Q: The target is a bacterial DUF1232 domain-containing protein: MSNIIIYQNKYNESKFWKKLYKVVKFTSIGLIEKALVLYYAAKDEATPKWAKSVIFGALGYFVFPLDAIPDIIPVAGYTDDISVLAAALATVIVYIKDEHKQKARAKVENILK

The starting antibody Fv, with its heavy (H:) and light (L:) chains each numbered sequentially, is: VH: EVQLVQSGAEVKKPGASVKVSCKASGYTFTSHSMHWVRQAPGQGLEWIGGIYPKVDLTFYRRKFQGRVTMTADTSTSTVYMELSSLRSEDTAVYYCARGGKDSPMTLDYWGQGTLVTVSS VL: DVQVTQSPSSLSASVGDRVTITCRSSQSLLDPNGKNALSWYLHKPGKAPQLLIYEASNRASGVPDRFSGSGSGTDFTLTISSLQPEDFATYYCQQGVPPLFTFGQGTKVEIK

Predicted structure:
Amino acid sequence: MSNIIIYQNKYNESKFWKKLYKVVKFTSIGLIEKALVLYYAAKDEATPKWAKSVIFGALGYFVFPLDAIPDIIPVAGYTDDISVLAAALATVIVYIKDEHKQKARAKVENILK
Amino acid sequence: EVQLVQSGAEVKKPGASVKVSCKASGYTFTSHSMHWVRQAPGQGLEWIGGIYPKVDLTFYRRKFQGRVTMTADTSTSTVYMELSSLRSEDTAVYYCARGGKDSPMTLDYWGQGTLVTVSS
Amino acid sequence: DVQVTQSPSSLSASVGDRVTITCRSSQSLLDPNGKNALSWYLHKPGKAPQLLIYEASNRASGVPDRFSGSGSGTDFTLTISSLQPEDFATYYCQQGVPPLFTFGQGTKVEIK
């Protein structure tokens, strides 16, 4: 998980939403919901700076292939976006609130209307 | 008082499956992860995997991927571990162990253990 | 994957002895919050394992103060300052770099 922080410079809120809307019909609702839980946790002022760095690293990794430049070294031990998002959730689980999950669920339902 | 109570000993033949239960009490079940750790005779402790009900996630050690399934029933505060395609080297005592709330990569309370014997 | 190796594999000691067990990790266990993701457990035959130390140096509730943990990054130590009869057991270190848990091979502390 420590290597994921190098991807936070790949995170951009516009790229995040573009990735979500691009993949929503081709991937599981579970992946979308996990990404959104992390997104809402990162926007919560109560989430400490170190945890936000982990989250933005994972979300940066999530958006990375959209604008890929071949000089980025892959994160060791991860095989796909869901594994990276899941590991980030486990790392910052103390800071995940019911509020974040509720917002993620509501947003998923709105996207799929 | 936190308690983790596991189901009783099992004797299985090679190729069968076993399902061990772990009933939790004394805390808010969904606020902690639950993990399974085993010890084969003469061996050390070995983590098998864990379930995180709070975020609906399950992780398995690669060695067990494809043979283990962990589930949680929040209505009964019970976690299950099912191990399939049993081999003699799966003979072990299997423990459930709770992840800490503020230190989630720590196993703070443990069940009594369940002996699973795989013999032909 | 992170590996952890304990030293020694076994030792013999007398009641009252100072006992030191080391744990070495193949990667730094210092997390982004500045905490070391390393725990120590005591395990006796026929009993469940018991948490002794978490985050490298914090004693778990009810653990006597003769148990102490130290170290950071890759090198960690469990010290028992004055060994008691109930302390003859096998001790395990455990790394917790999310999402994985890895135990050391164990250190058996036996009566001399």

A: All structures and binding effects here are computed rather than measured, and they may be mistaken.

Q: How does L:N33L look for binding?

A: Poor: predicted binding deteriorates sharply. In CDR-L1, L:Asn33 lies against target Trp50 and hydrogen-bonds to it. Leucine is similar in size but its side chain cannot make that bond, which may be the cost. The candidate has no reliable pose, so the start remains the baseline.

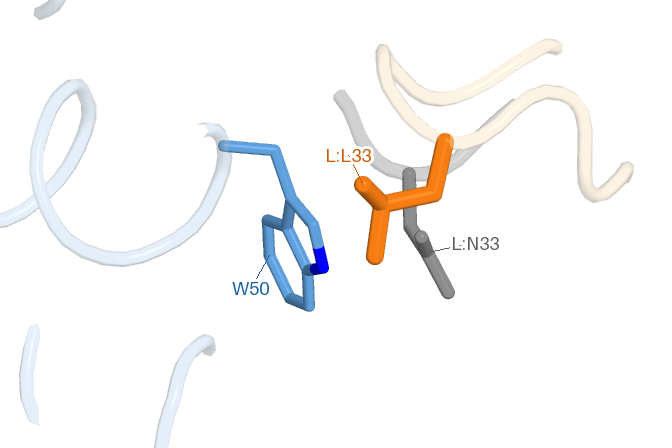
L:N33L is overlaid on the baseline pose beside target Trp50, with the old side chain gray, the new one orange and the target blue. These views use one predicted model apiece and draw its polar contacts as dashes; a bond that most other predictions lack is treated as absent in the text.

Q: After L:P98N, does binding go down?

A: Yes, it is predicted to go far down. L:Pro98 in CDR-L3 rests on target Ala90 and Thr91, while the asparagine version cannot be placed with confidence. A flexible, polar side chain may be a poor substitute for a compact ring that also restrains the loop.

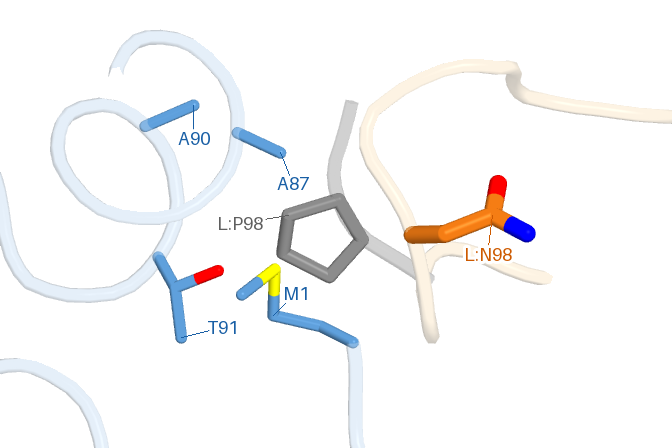
L:P98N is overlaid on the baseline pose near target Ala87, Ala90 and Thr91.

Q: Characterise the effect of H:P104Y on binding.

A: Neutral: predicted binding is about the same. H:Pro104 in CDR-H3 touches target Ile93 and Val94. Tyrosine keeps only Ile93, while L:Pro99 gains packing against target Ala87, so loss and gain may cancel. The baseline keeps its proline.

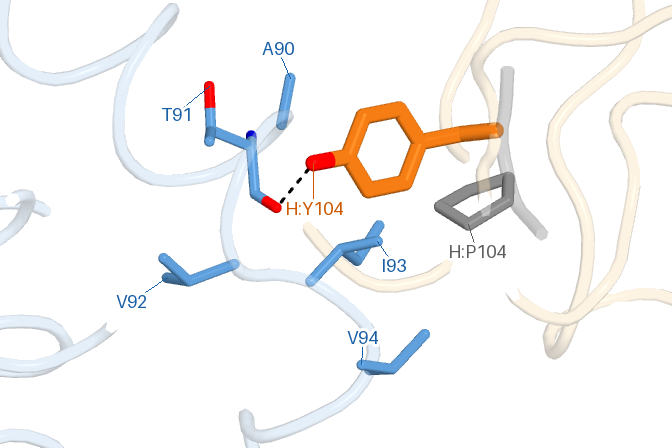
H:P104Y is shown with the target stretch from Ala90 to Val94.

Q: If a candidate with H:D102N and L:P98I were made, would it lose grip on the target?

A: Yes, its modelled grip would loosen greatly. H:Asp102 in CDR-H3 only grazes target Val94, whereas L:Pro98 sits against Ala90 and Thr91. No dependable pose emerges for the pair. Losing the proline is a plausible cause, but the two effects cannot be separated.

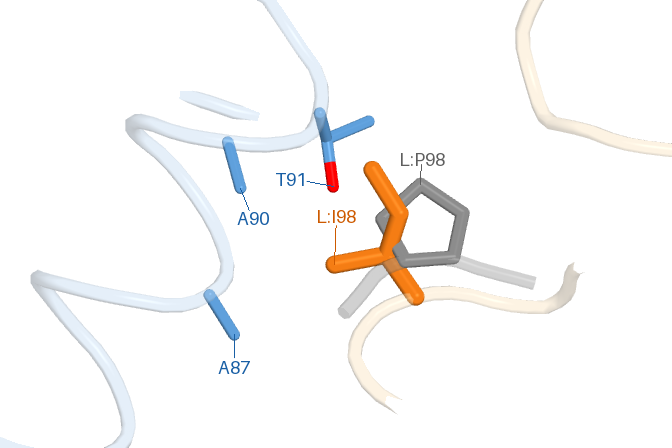
L:P98I is shown with target Ala87, Ala90 and Thr91.

Q: How does H:L57A together with L:P98T look?

A: Poor, with a large fall in predicted binding. H:Leu57 in CDR-H2 reaches target Lys34, Ala86 and Leu89, and L:Pro98 meets the helix that carries the last two. Altering both may remove too much support from this baseline at once, though the new contacts are uncertain.

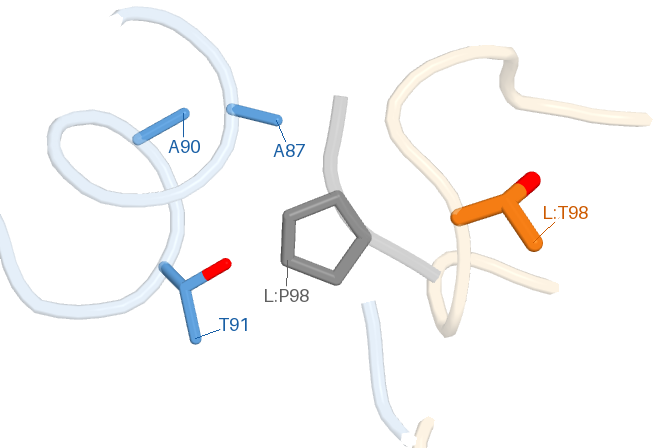
L:P98T is superimposed on the baseline pose by target Ala87, Ala90 and Thr91.

Q: Does binding drop after L:P32F and L:N33I?

A: Yes, steeply in the prediction, which leaves the placement unresolved. In the baseline, L:Pro32 nestles among target Ile5, Trp50 and Val54, and L:Asn33 bonds to Trp50. Phenylalanine may crowd that patch, and isoleucine has no polar group to offer, so either change could contribute.

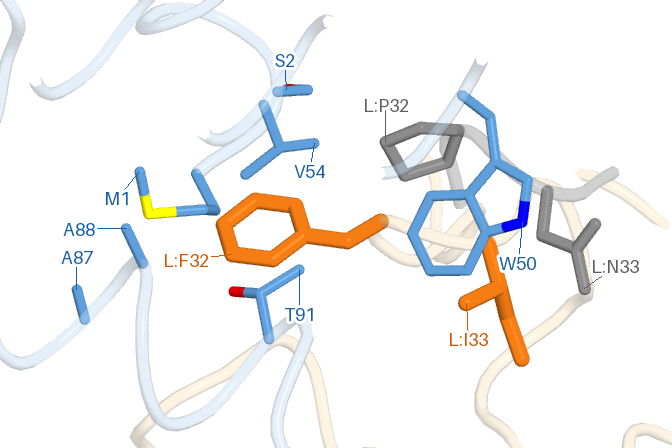
L:P32F and L:N33I are overlaid on the baseline pose, with target residues including Met1, Trp50 and Val54.

Q: Characterise what L:P98V does to binding.

A: Unfavourable: computed binding suffers badly. Valine is small and nonpolar, yet no trustworthy arrangement replaces the proline's contacts with target Ala90 and Thr91. This suggests that hydrophobicity alone is not enough, and that this baseline depends on the loop shape proline provides.

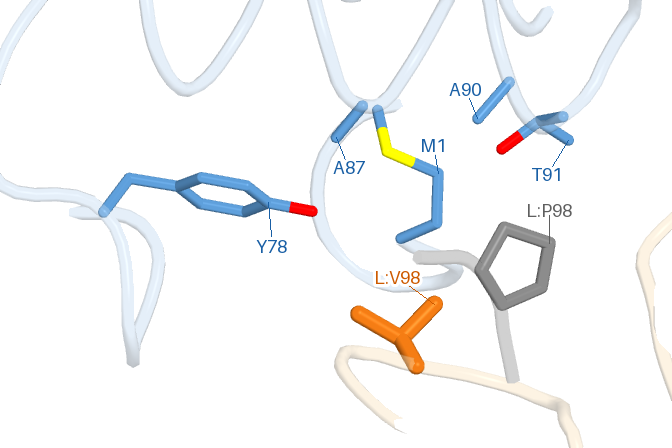
L:P98V is laid onto the baseline pose near target Tyr78, Ala87, Ala90 and Thr91.

Q: Would a candidate carrying H:Y52M and L:P99S lose its grip?

A: Yes, its grip is expected to be far looser. H:Tyr52 in CDR-H2 leans on target Ile93, and L:Pro99 in CDR-L3 just brushes Ala87. The changes remove an aromatic face and a backbone restraint. Either might matter, and there is no firm pose to distinguish them.

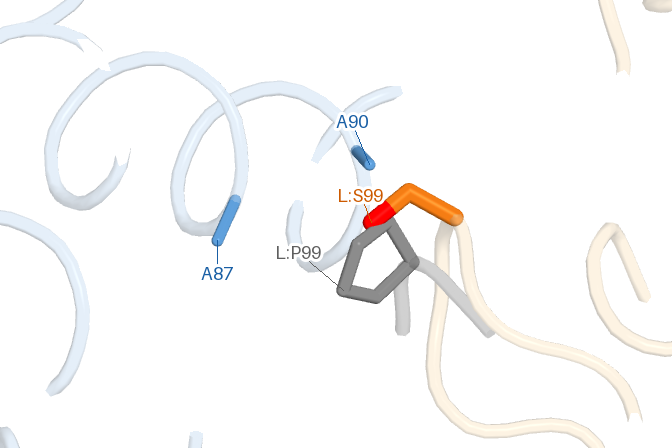
L:P99S is overlaid on the baseline pose beside target Ala87 and Ala90.

Q: How do H:L57V and L:P98T look as a pair?

A: Poor: modelled binding is much weaker, with no settled pose. Valine has less reach than leucine toward target Lys34, Ala86 and Leu89. However, the proline beside Ala90 and Thr91 is also gone, so this says little about valine alone.

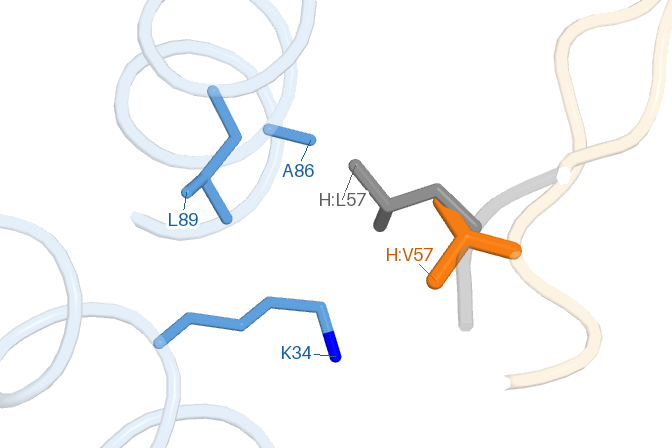
H:L57V is superimposed on the baseline pose with target Lys34, Ala86 and Leu89.

Q: With H:L57E alone, does binding go down?

A: Yes, predicted binding falls a long way. Glutamate might seem a partner for target Lys34, but no credible pose supports a salt bridge. The leucine also touches nonpolar Ala86 and Leu89, where burying a charge is probably costly. The baseline is still the starting design.

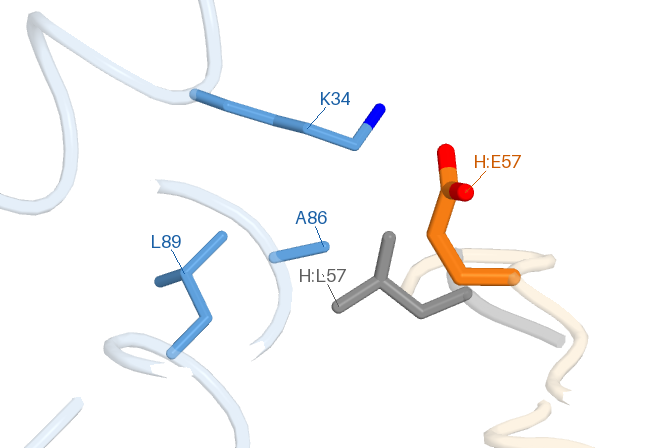
H:L57E is laid onto the baseline pose with target Lys34, Ala86 and Leu89.

Q: Characterise the effect of H:P53I.

A: Favourable: predicted binding improves. Neither proline nor isoleucine at this CDR-H2 position makes lasting contact with the target, so direct contacts do not explain the gain. The pose shifts, perhaps because removing the ring lets the loop settle differently. H:P53I enters the baseline.

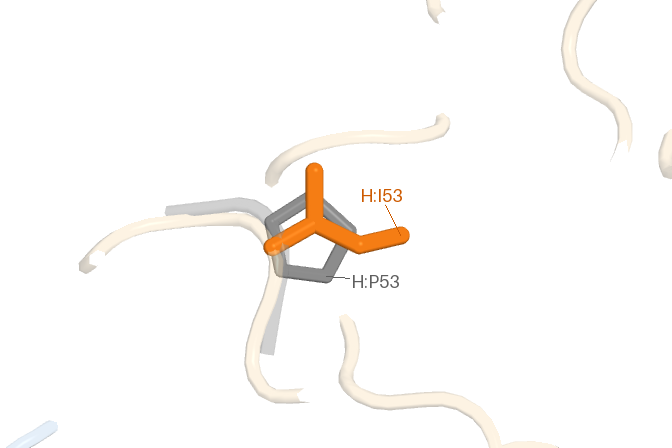
H:P53I is shown with no target residue near enough to draw.

Q: If H:L57A were made on that baseline, would it lose grip?

A: No, its modelled grip would tighten. Alanine keeps target Ala86 and gives up Lys34 and Leu89, while neighbouring H:Asp56 gains a backbone hydrogen bond to Lys34 and H:Phe59 picks up target Ala87. L:Pro32 trades target Ile5 and Val54 for Met1, and L:Pro98 leaves Ala90.

The smaller side chain may let the loop seat more closely. The earlier candidate with this alanine lacks H:P53I and carries L:P98T, so context appears to matter. H:L57A is carried forward.

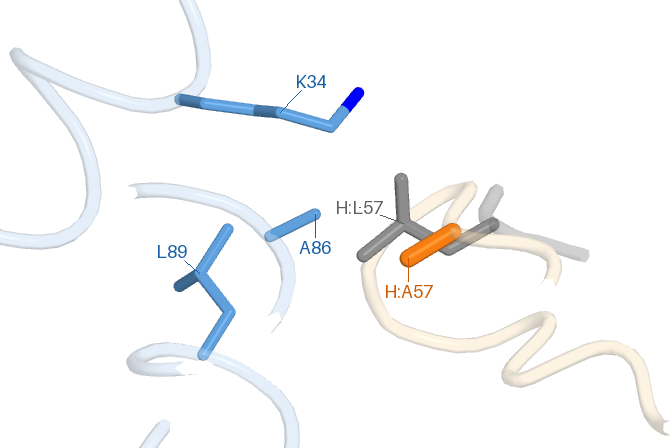
H:L57A is shown with target Lys34, Ala86 and Leu89.

Q: How does H:D56T with H:F59R look for binding?

A: Poor: binding deteriorates heavily in the prediction, and the new contacts cannot be assigned. H:Asp56 supplies the backbone bond to target Lys34, and H:Phe59, also in CDR-H2, covers Tyr78, Ala86 and Ala87. Charged arginine probably suits that largely nonpolar patch badly, though threonine could also disturb the loop.

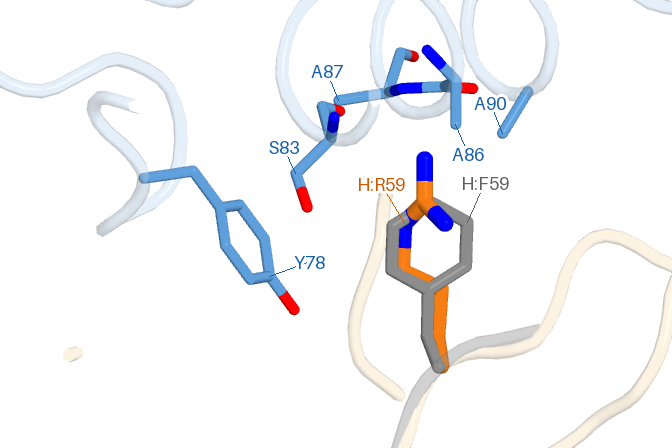
H:F59R is overlaid on the baseline pose among target Tyr78, Ser83, Ala86, Ala87 and Ala90.

Q: After H:Y52T and H:A57I, does binding decline?

A: Yes, the computed decline is large. In the baseline, H:Tyr52 lies on target Ala90 and Ile93, and H:Ala57 on Ala86. The candidate adopts a different pose, with H:Thr52 skimming Thr91 and H:Ile57 against Ile4, Ile5 and Val54. Less bulk at one position and more at the other may spoil the original fit.

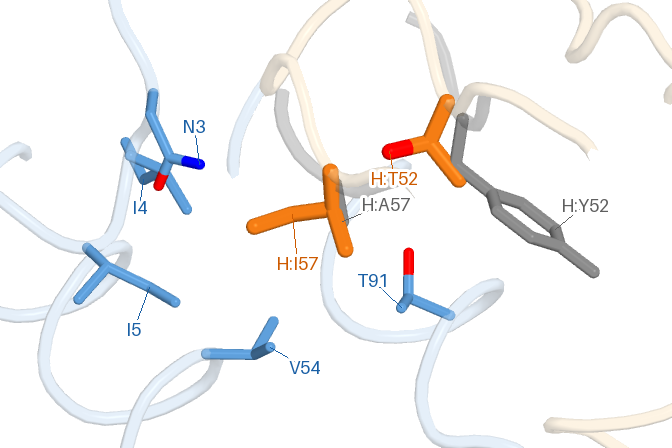
H:A57I and H:Y52T are shown with the baseline binder laid onto the new pose, near target Ile4, Ile5, Val54 and Thr91.

Q: Characterise the combined effect of H:Y52W and H:F59L.

A: Unfavourable: expected binding suffers greatly, and no convincing pose appears. Tryptophan may be too bulky where H:Tyr52 meets target Ala90 and Ile93. Leucine lacks the flat ring that H:Phe59 presents to Tyr78, Ala86 and Ala87. Neither change can be blamed individually.

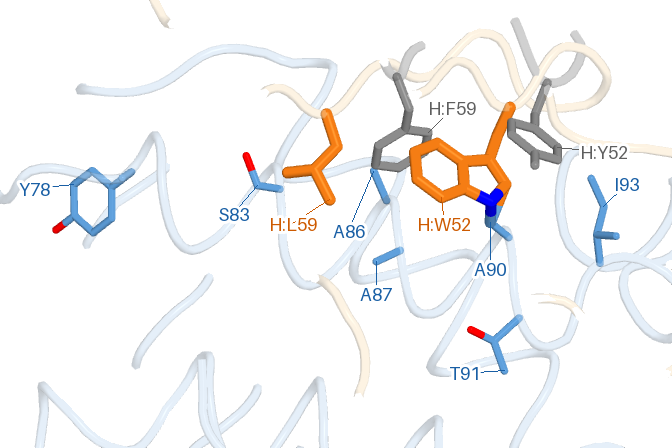
H:F59L and H:Y52W are shown with target residues including Tyr78, Ala86, Ala90 and Ile93.

Q: Would a candidate with L:D31H and L:P98T lose grip on the target?

A: No, its grip is predicted to tighten. L:Asp31 in CDR-L1 has no consistent target contact, whereas histidine sits against Trp50, a reasonable partner for its ring. L:Thr98 touches target Ala76 in place of the proline's Thr91. H:Phe59 adds target Ala90, L:Pro32 regains Val54, and L:Pro99 gains Ala87.

Against that, H:Ala57 loses target Ala86, and L:Asn33 loses hydrogen bonds to target Trp50 and Tyr95. The added packing may outweigh those losses, but the credit belongs to the pair. Both changes join the baseline.

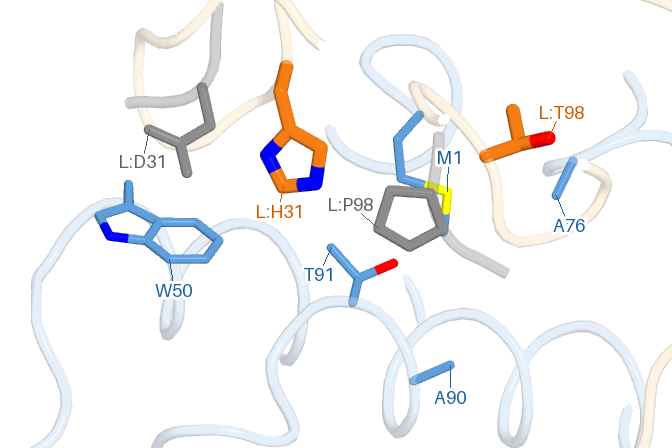
L:P98T and L:D31H are shown with target Met1, Trp50, Ala76, Ala90 and Thr91.

Q: Which candidate ranks highest overall?

A: The one combining H:P53I, H:L57A, L:D31H and L:P98T. Its predicted binding is far better than the start's, and its interface is modelled with confidence.

Its sequence is: VH: EVQLVQSGAEVKKPGASVKVSCKASGYTFTSHSMHWVRQAPGQGLEWIGGIYIKVDATFYRRKFQGRVTMTADTSTSTVYMELSSLRSEDTAVYYCARGGKDSPMTLDYWGQGTLVTVSS VL: DVQVTQSPSSLSASVGDRVTITCRSSQSLLHPNGKNALSWYLHKPGKAPQLLIYEASNRASGVPDRFSGSGSGTDFTLTISSLQPEDFATYYCQQGVTPLFTFGQGTKVEIK

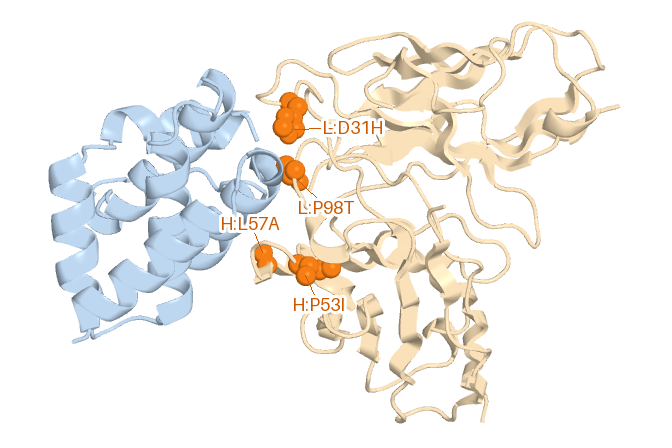
The whole final complex has the target in pale blue and the binder in pale orange, with side chains that differ from the start as orange spheres.

Q: What does this target want from a binder?

A: The predictions favor rings and nonpolar side chains along the target helix from Ala86 to Val94. H:Tyr52 covers Ala90 and Ile93, H:Phe59 spans the helix's alanines and nearby Tyr78, and H:Val55 meets Leu89, Ile93 and Ile96. H:Pro104, where tyrosine is tolerated, and L:Pro99 extend that packing, while L:Leu100 and L:Thr98 reach target Tyr78 and Ala76 respectively. A second patch centres on target Trp50, contacted by L:His31, L:Pro32 and L:Asn33.

The hydrogen bonds involve backbone atoms. H:Lys54 bonds to the main chain of target Ile93 and Ile96 and makes a backbone bond to Lys101, and H:Asp56 makes one to Lys34.

The predictions also favor H:Ile53 and, alongside it, the small H:Ala57. They disfavor glutamate at H:57, leucine at L:33, and every tested pair that replaces H:Tyr52 or H:Phe59. Replacing L:Pro98 fares badly in all candidates built on the start, yet threonine there belongs to the best design, so each change needs judging in the context of the others.